# Designing a nanobody against a stress responsive alpha/beta barrel protein

The target, a stress responsive alpha/beta barrel protein from Burkholderiales: MFSHTVLLKFTRSDEDFFKQIRDYTERMRAECDGVKELHFVQNESSRSSGFTHGFITSFVDEAAHDRYQNVPVHIELKQYMMPHVSDLVVLDSTIS

The starting nanobody: QVQLVESGGGLVQAGGSLRLSCAASGSISSSYLIGWYRQAPGKQRELVATIFDGVPGLYADSVKGRFTISRDNAKNTVYLQMNSLKPEDTAVYYCRHVTLRGRRLSSYWGQGTQVTVSS

Predicted complex (target, then binder):
């Protein structure tokens, strides 16, 4: 299993923005093979270091993660959200 | 070391045009996202236009059809062509280059160029 977790600092906080990101997430679940988990979540911790949200994702293997990174809907999501991201950090791990 | 220098701002009458340039000095092996942002007095900085690699430019609704973002890779320069300018477009315009190095995002900002549109 391949785990891919992304923490993001968004500079927008309006609900229309987050709704659109959630809509992209639904499309990705429908269009991507080998996705085990795919969640867009608000960071609920007071120890967040300013990271407001995250993607918690897991895949059957690293190849499935690589395919996910290249599907058109994922590219569309990145174009939409990345102008409003001031920082991000990624944790990738193979879990056996 | 990377520096971004905006130029092409100035005073223009409503309905006029300006072309902003953002020149990068130094080596940026690849920019993940390149964008123009603006900040009017007393307002938050807002997105104007972006170029994302391999994808047509994305524009704020307030400038769509009037502004065009483009780049010249040979000159390491990004442009914002601003047509049909309105007083509401008055702001300091900033360019931003975003790179992804490993698993961290790095963001570079220019110092800004003033655009003033008189009625």
């Amino acid at each position: 299993m391949f785990s891919h977790t992304v923490l993001l600092k968004f500079t927008r906080s309006d609900e229309d923005f987050f709704k659109q990101i959630r809509d992209y997430t639904e499309r990705m679940r429908a269009e991507c093979d080998g996705v085990k988990e795919l969640h867009f979540v608000q960071n609920e911790s007071s120890r967040s270091s300013g990271f407001t949200h995250g993607f918690i994702t897991s895949f059957v293997d690293e190849a499935a993660h690589d395919r996910y990174q290249n599907v058109p809907v994922h590219i569309e999501l990145k174009q939409y959200m990345m102008p409003h991201v001031s920082d991000l950090v990624v944790l990738d791990s193979t879990i056996s | 070391q990377v520096q971004l220098v905006e130029s092409g701002g100035g005073l223009v009458q409503a309905g006029g045009s300006l072309r902003l340039s953002c020149a990068a000095s130094g080596s940026i092996s690849s920019s993940y996202l390149i964008g123009w942002y603006r900040q009017a007095p007393g307002k938050q900085r807002e997105l104007v236009a972006t170029i994302f690699d391999g994808v047509p430019g994305l524009y704020a609704d307030s400038v769509k059809g009037r502004f065009t973002i483009s780049r010249d890779n040979a000159k390491n320069t990004v442009y914002l062509q601003m047509n049909s300018l309105k007083p509401e477009d008055t702001a300091v315009y900033y360019c931003r280059h975003v790179t992804l190095r490993g698993r961290r995002l790095s963001s570079y900002w220019g110092q800004g160029t003033q655009v003033t549109v008189s009625s």

Residues are numbered sequentially along each chain, not by an antibody scheme. All structures and binding outcomes here were computed, not measured.

The modelled site ran from a target helix (K78, Q79, M82) through a loop (P83, H84, V85) and along a strand (S86 to V89) toward V90 and D92. The nanobody's CDR1 and CDR2 met the helix and loop, its framework residues Y37 and L47 touched the loop, and CDR3 reached from the loop along the strand. Every edit below was made in the nanobody.

## Round 1: L33A, R96L

L33 in CDR1 lay against target M82 and P83, and R96 in CDR3 hydrogen-bonded to the backbone of target P83 and V85. Replacing both was predicted to destabilize the complex greatly, and the starting design was retained. No reliable pose emerged. Alanine offers less packing surface and a leucine side chain cannot donate hydrogen bonds, so either edit could have been responsible.

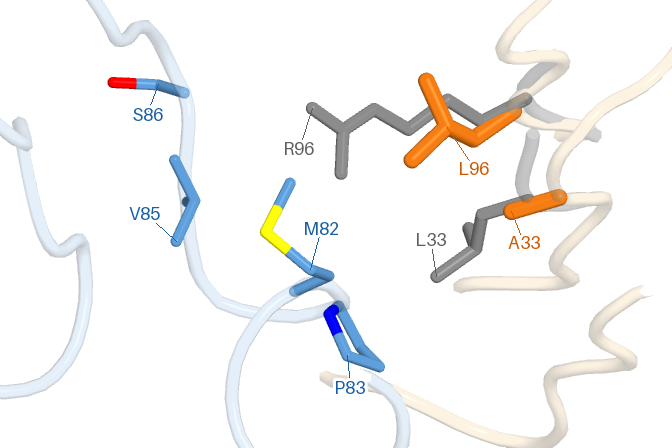
R96L and L33A laid onto the earlier pose near target M82, P83 and V85, with old side chains gray, new ones orange and target residues blue. These views use one predicted model apiece and draw its polar contacts as dashes; the text follows the consensus of the predictions, so the two can differ.

## Round 2: R104Y, L105W

In CDR3, R104 formed a salt bridge with target D87 and touched V89, while L105 rested on target L88. The aromatic pair was predicted to be deleterious and was dropped. The variant could not be placed with confidence, leaving lost charge and added bulk as possible causes.

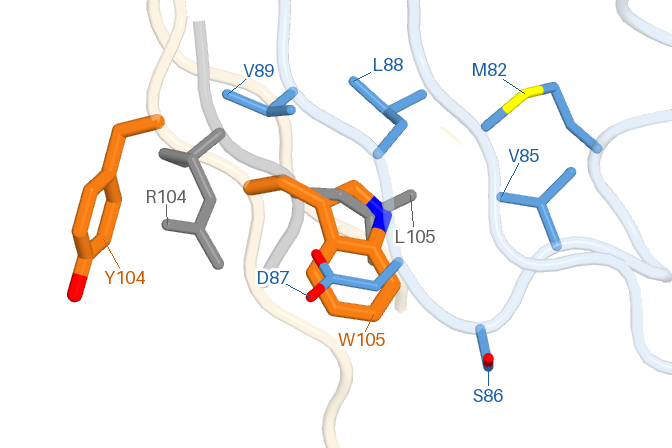
L105W and R104Y laid onto the earlier pose beside target D87, L88 and V89.

## Round 3: T50S, R103G

T50 in CDR2 packed against target P83. R103 in CDR3 lay against target V90, shared a backbone hydrogen bond with it and formed a salt bridge with target D92. The edits were predicted to stabilize the complex, giving the best design so far. S50 only grazed P83, and G103 kept just the backbone bond, which needs no side chain. These reduced contacts did not explain the gain.

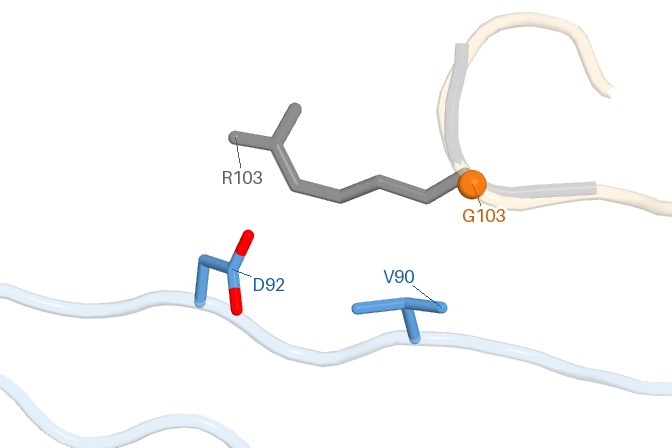
R103G beside target V90 and D92.

## Round 4: Y32F, P56A, L58I, R104F

Y32 in CDR1 rested on target M82. In CDR2, the P56 backbone hydrogen-bonded to target Q79, which L58 also touched. R104 by now only brushed target L88 and V89. The combination was predicted to be deleterious and was set aside. F32 and I58 kept their partners and F104 packed against V89, but A56 had no lasting contact. Losing proline's rigidity may have loosened CDR2, although no edit was isolated.

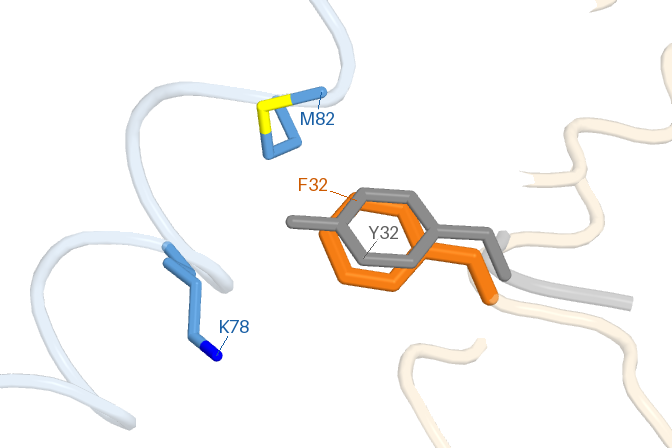
Y32F beside target K78 and M82.

## Round 5: G57P, R96I

G57 in CDR2 lightly touched target Q79, and R96 bonded to the target loop's backbone. The pair was predicted to be strongly deleterious and was discarded. There was no dependable pose to inspect. As in round 1, a hydrogen-bond donor had become a hydrocarbon, though proline might also have strained CDR2.

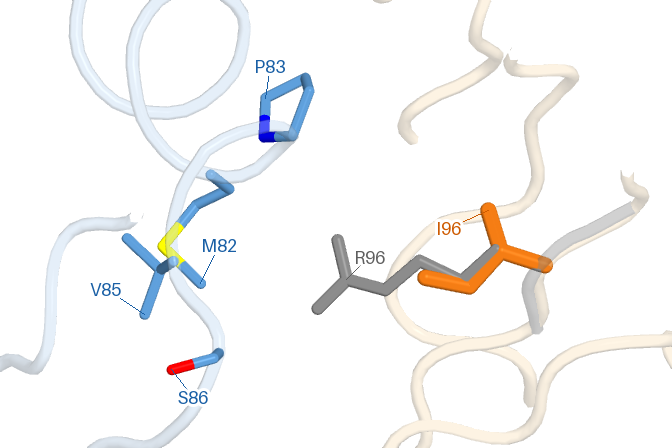
R96I laid onto the earlier pose near target P83 and V85.

## Round 6: V98A, L100V

In CDR3, V98 made no consistent target contact and L100 lay on target L88. Shortening both was predicted to be beneficial, and this became the best design so far. A98 stayed out of contact and V100 still met L88. The unedited L105 gained packing against target V85 and D87 and a backbone hydrogen bond with L88, suggesting that CDR3 had settled better along the strand.

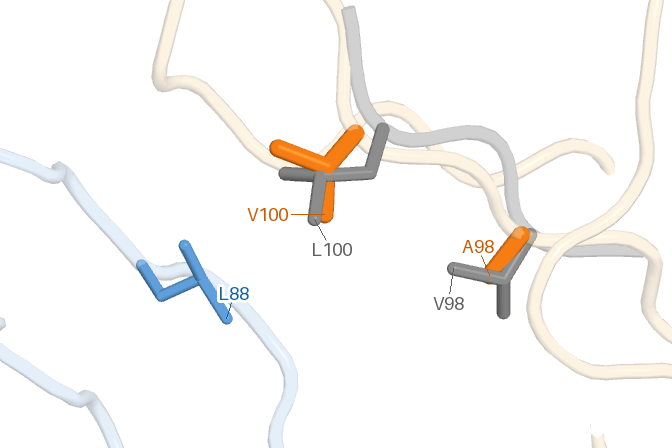
L100V and V98A with target L88.

## Round 7: L58Y, R96I

L58 leaned on target Q79, and R96 bonded to target P83 and V85. The edits were predicted to destabilize the complex severely and were not kept. Neither new residue held a target contact. In addition, nanobody L47 parted from target H84, and L105 from target V85. These losses around the loop suggested that R96 helped seat its neighbors.

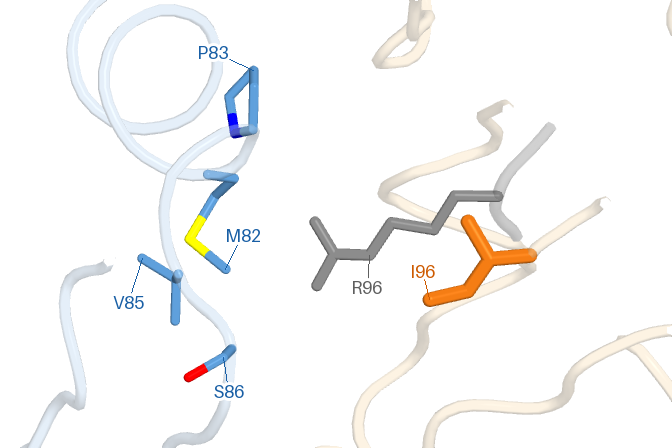
R96I near target M82, P83, V85 and S86.

## Round 8: S50M, R96S

S50 skimmed target P83, whose backbone R96 engaged along with that of V85. This pair was predicted to be highly deleterious and was rejected. Its pose was uncertain. Serine is polar but probably too short to replace arginine's bonds, and methionine may have crowded P83.

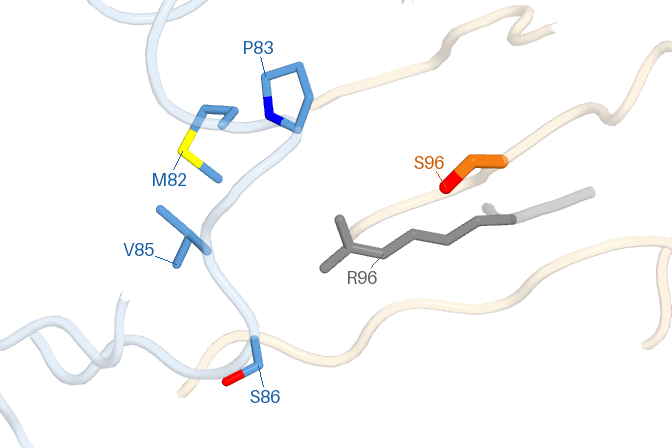
R96S near target P83 and V85.

## Round 9: F52L, V55Y, L58K, V100F

In CDR2, F52 contacted target K78 and Q79, while V55 and L58 both met Q79. V100 sat on target L88. Together the edits were predicted to stabilize the complex, and all entered the best design so far.

L52 added target M82 to that position's partners, Y55 reached target I75, K58 stayed on Q79 and F100 stayed on L88. Hydrogen bonds from the backbones of nanobody P56, G103 and L105 disappeared. Broader nonpolar packing may have outweighed those losses, but no single edit could be credited.

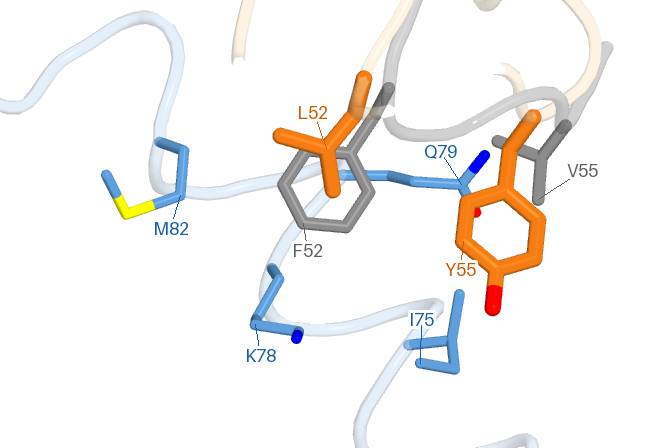
F52L and V55Y with target I75, K78, Q79 and M82.

## Round 10: L52F, Y55L, F100T, G103T

L52 spanned target K78, Q79 and M82, and Y55 met target I75. F100 covered target L88, which G103 just grazed. The set was predicted to destabilize the complex and was dropped.

F52 kept the same partners, L55 shifted to Q79, and T100 lost steady contact. T103 packed against target V90 and bonded to its backbone, and the P56 and L105 bonds returned. Packing on I75 and L88 therefore seemed to matter more than these hydrogen bonds.

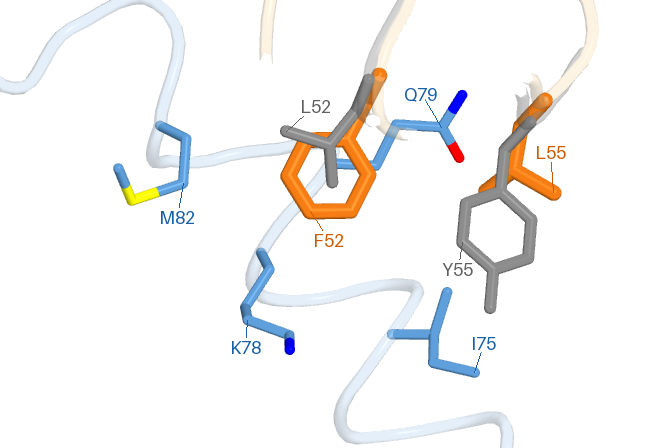
L52F and Y55L with target I75, K78, Q79 and M82.

## Round 11: Y32F, L33S

In CDR1, Y32 lay on target M82 and L33 on target P83. The edits were predicted to be strongly deleterious and were not carried forward. F32 touched target K78 as well as M82, but S33 left P83 and only brushed M82. Nanobody L52 lost M82, while R96 and L105 gained contacts with it. Removing leucine's nonpolar cover from P83 was a plausible cause, although Y32F had also appeared in round 4's decline.

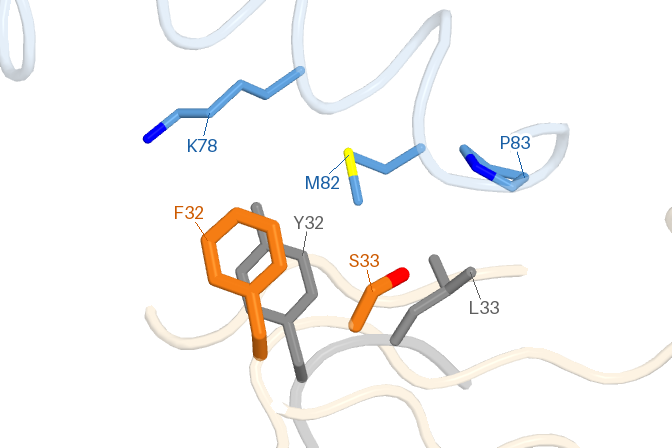
Y32F and L33S beside target K78, M82 and P83.

## Round 12: G54D, T99I

Neither G54 in CDR2 nor T99 in CDR3 consistently touched the target. The edits were predicted to be roughly neutral, and the best design so far was unchanged. The new side chains also lacked stable contacts, which probably explained why added charge and altered polarity mattered little.

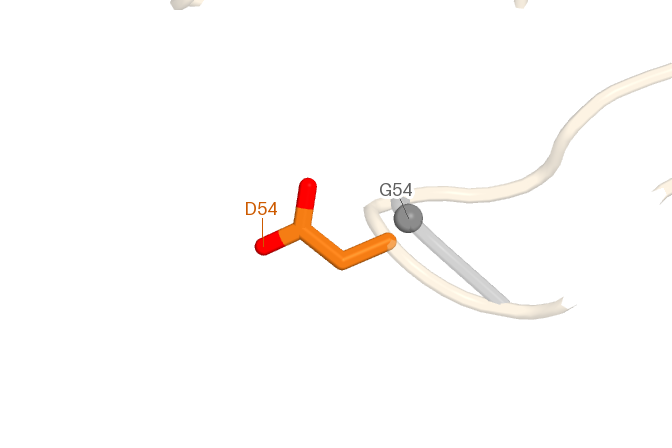
G54D, with no target residue near enough to draw.

## Round 13: L33F, L52V, R96L, L105G

L33 and R96 engaged the target loop, L52 lay on the helix, and L105 contacted target V85, D87 and L88. The combination was predicted to destabilize the complex greatly and was discarded. No trustworthy pose was obtained. Removing arginine's donors while trimming two packing side chains probably disturbed several parts of the interface at once.

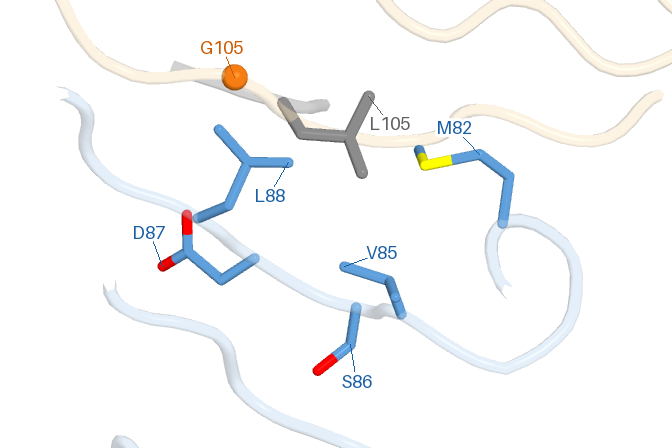
L105G near target V85, D87 and L88.

## Round 14: G57P, S106A

At this stage, G57 in CDR2 and S106 in CDR3 had no persistent target contacts. The pair was predicted to be about neutral and was not adopted. Neither new residue engaged the target, although nanobody P56 regained its bond to target Q79. Proline's apparent tolerance here pointed to R96I as the likelier problem in round 5, albeit in a different background.

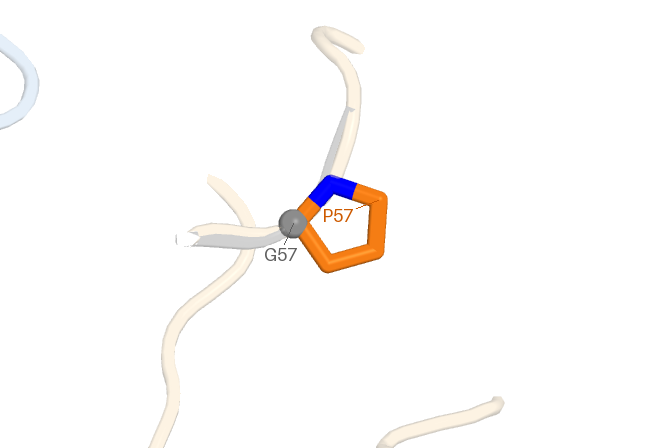
G57P, with no target residue close enough to show.

## Round 15: S31A, Y32I, S50T, G54N

S31 in CDR1 and G54 lacked steady contacts, Y32 rested on target M82, and S50 lightly touched target Q79 and P83. The edits were predicted to be deleterious and were left behind. I32 scarcely reached M82, T50 packed against P83, and the other two stayed out of contact. Losing the aromatic ring over M82 may have been costly, as may reversing round 3's T50S.

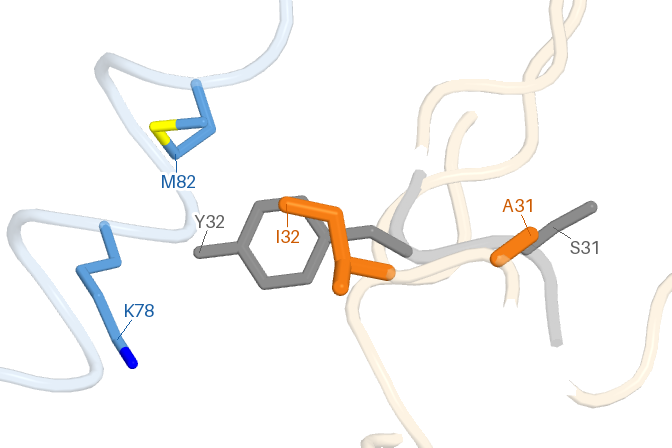
Y32I and S31A with target K78 and M82.

## Round 16: L52Y, Y55V, K58Q, F100Q

L52, Y55 and K58 lined the target helix from I75 to M82, and F100 lay on target L88. The set was predicted to destabilize the complex sharply and was rejected.

Y52 kept its packing and hydrogen-bonded to target K78, Q58 bonded to target Q79's backbone, and G103 regained its bond to target V90. However, V55 no longer reached I75, and Q100 only skimmed L88 and V90. As in round 10, extra hydrogen bonds apparently did not repay lost nonpolar packing.

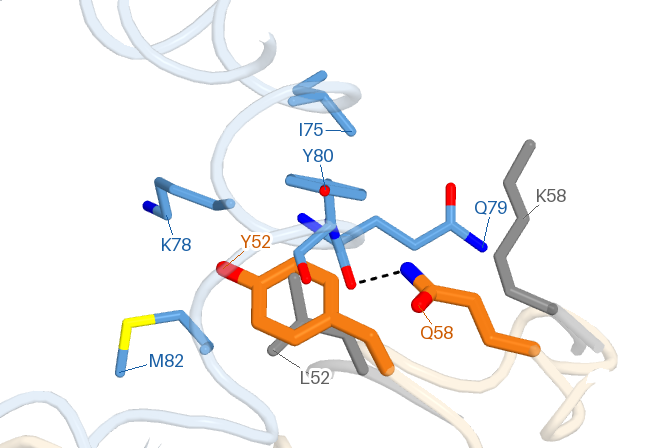
L52Y and K58Q with target I75, K78, Q79 and M82.

## Round 17: Y32W, S50R, P56K, R96T

Y32 touched target M82, S50 grazed target Q79 and P83, P56 brushed Q79, and R96 bonded to the target loop. The edits were predicted to be severely deleterious and were not kept. The pose was unresolved. Threonine probably could not reach arginine's partners, and the larger residues elsewhere may have added crowding.

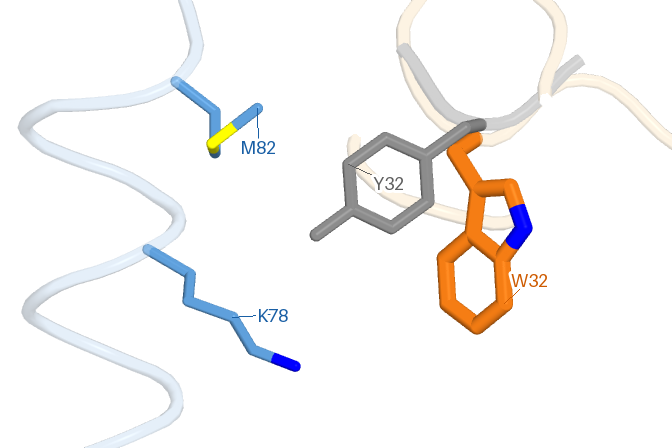
Y32W laid onto the earlier pose beside target K78 and M82.

## The final design

The best design overall came from round 9: QVQLVESGGGLVQAGGSLRLSCAASGSISSSYLIGWYRQAPGKQRELVASILDGYPGKYADSVKGRFTISRDNAKNTVYLQMNSLKPEDTAVYYCRHATFRGGRLSSYWGQGTQVTVSS

It carried T50S, F52L, V55Y, L58K, V98A, L100F and R103G. Together these were predicted to stabilize the complex greatly relative to the start, and the interface was modelled with confidence.

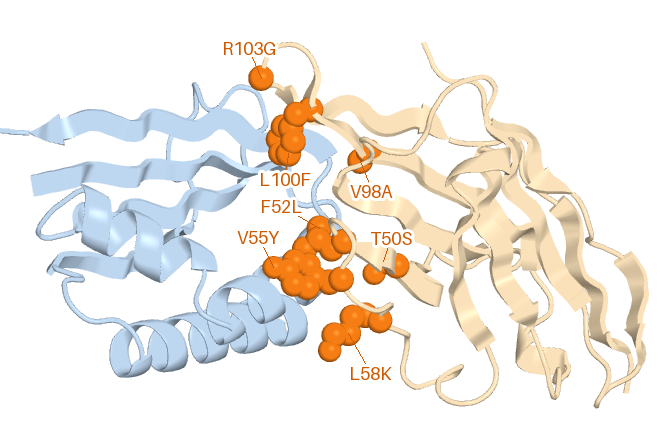
The whole final complex, with the target pale blue, the nanobody pale orange and side chains that differ from the start as orange spheres.

## What this target wants from a binder

At the target loop, the predictions favored hydrogen-bond donors surrounded by nonpolar packing. Nanobody R96 bonded to the backbone of target P83 and V85, Y37 bonded to that of P83, and L33 and L47 packed alongside. Every variant lacking R96 was predicted to bind far worse, although each also carried other edits.

On either side, the predictions favored broad packing. On the helix, nanobody Y32 met target M82, L52 spanned K78, Q79 and M82, Y55 reached I75, and K58 lay on Q79. On the strand, hydrophobic F100 and L105 covered target L88, while positively charged R104 paired with target D87. Small residues suited nanobody positions 50, 98 and 103, and the paired edits at 54 and 99 and at 57 and 106 made little predicted difference.

Because edits always came in groups, preferences at single positions remain inferences. With that caution, the predictions argued against replacing R96, shrinking L33, removing the ring at position 32, making position 100 polar, or trading packing on target I75 and L88 for extra hydrogen bonds.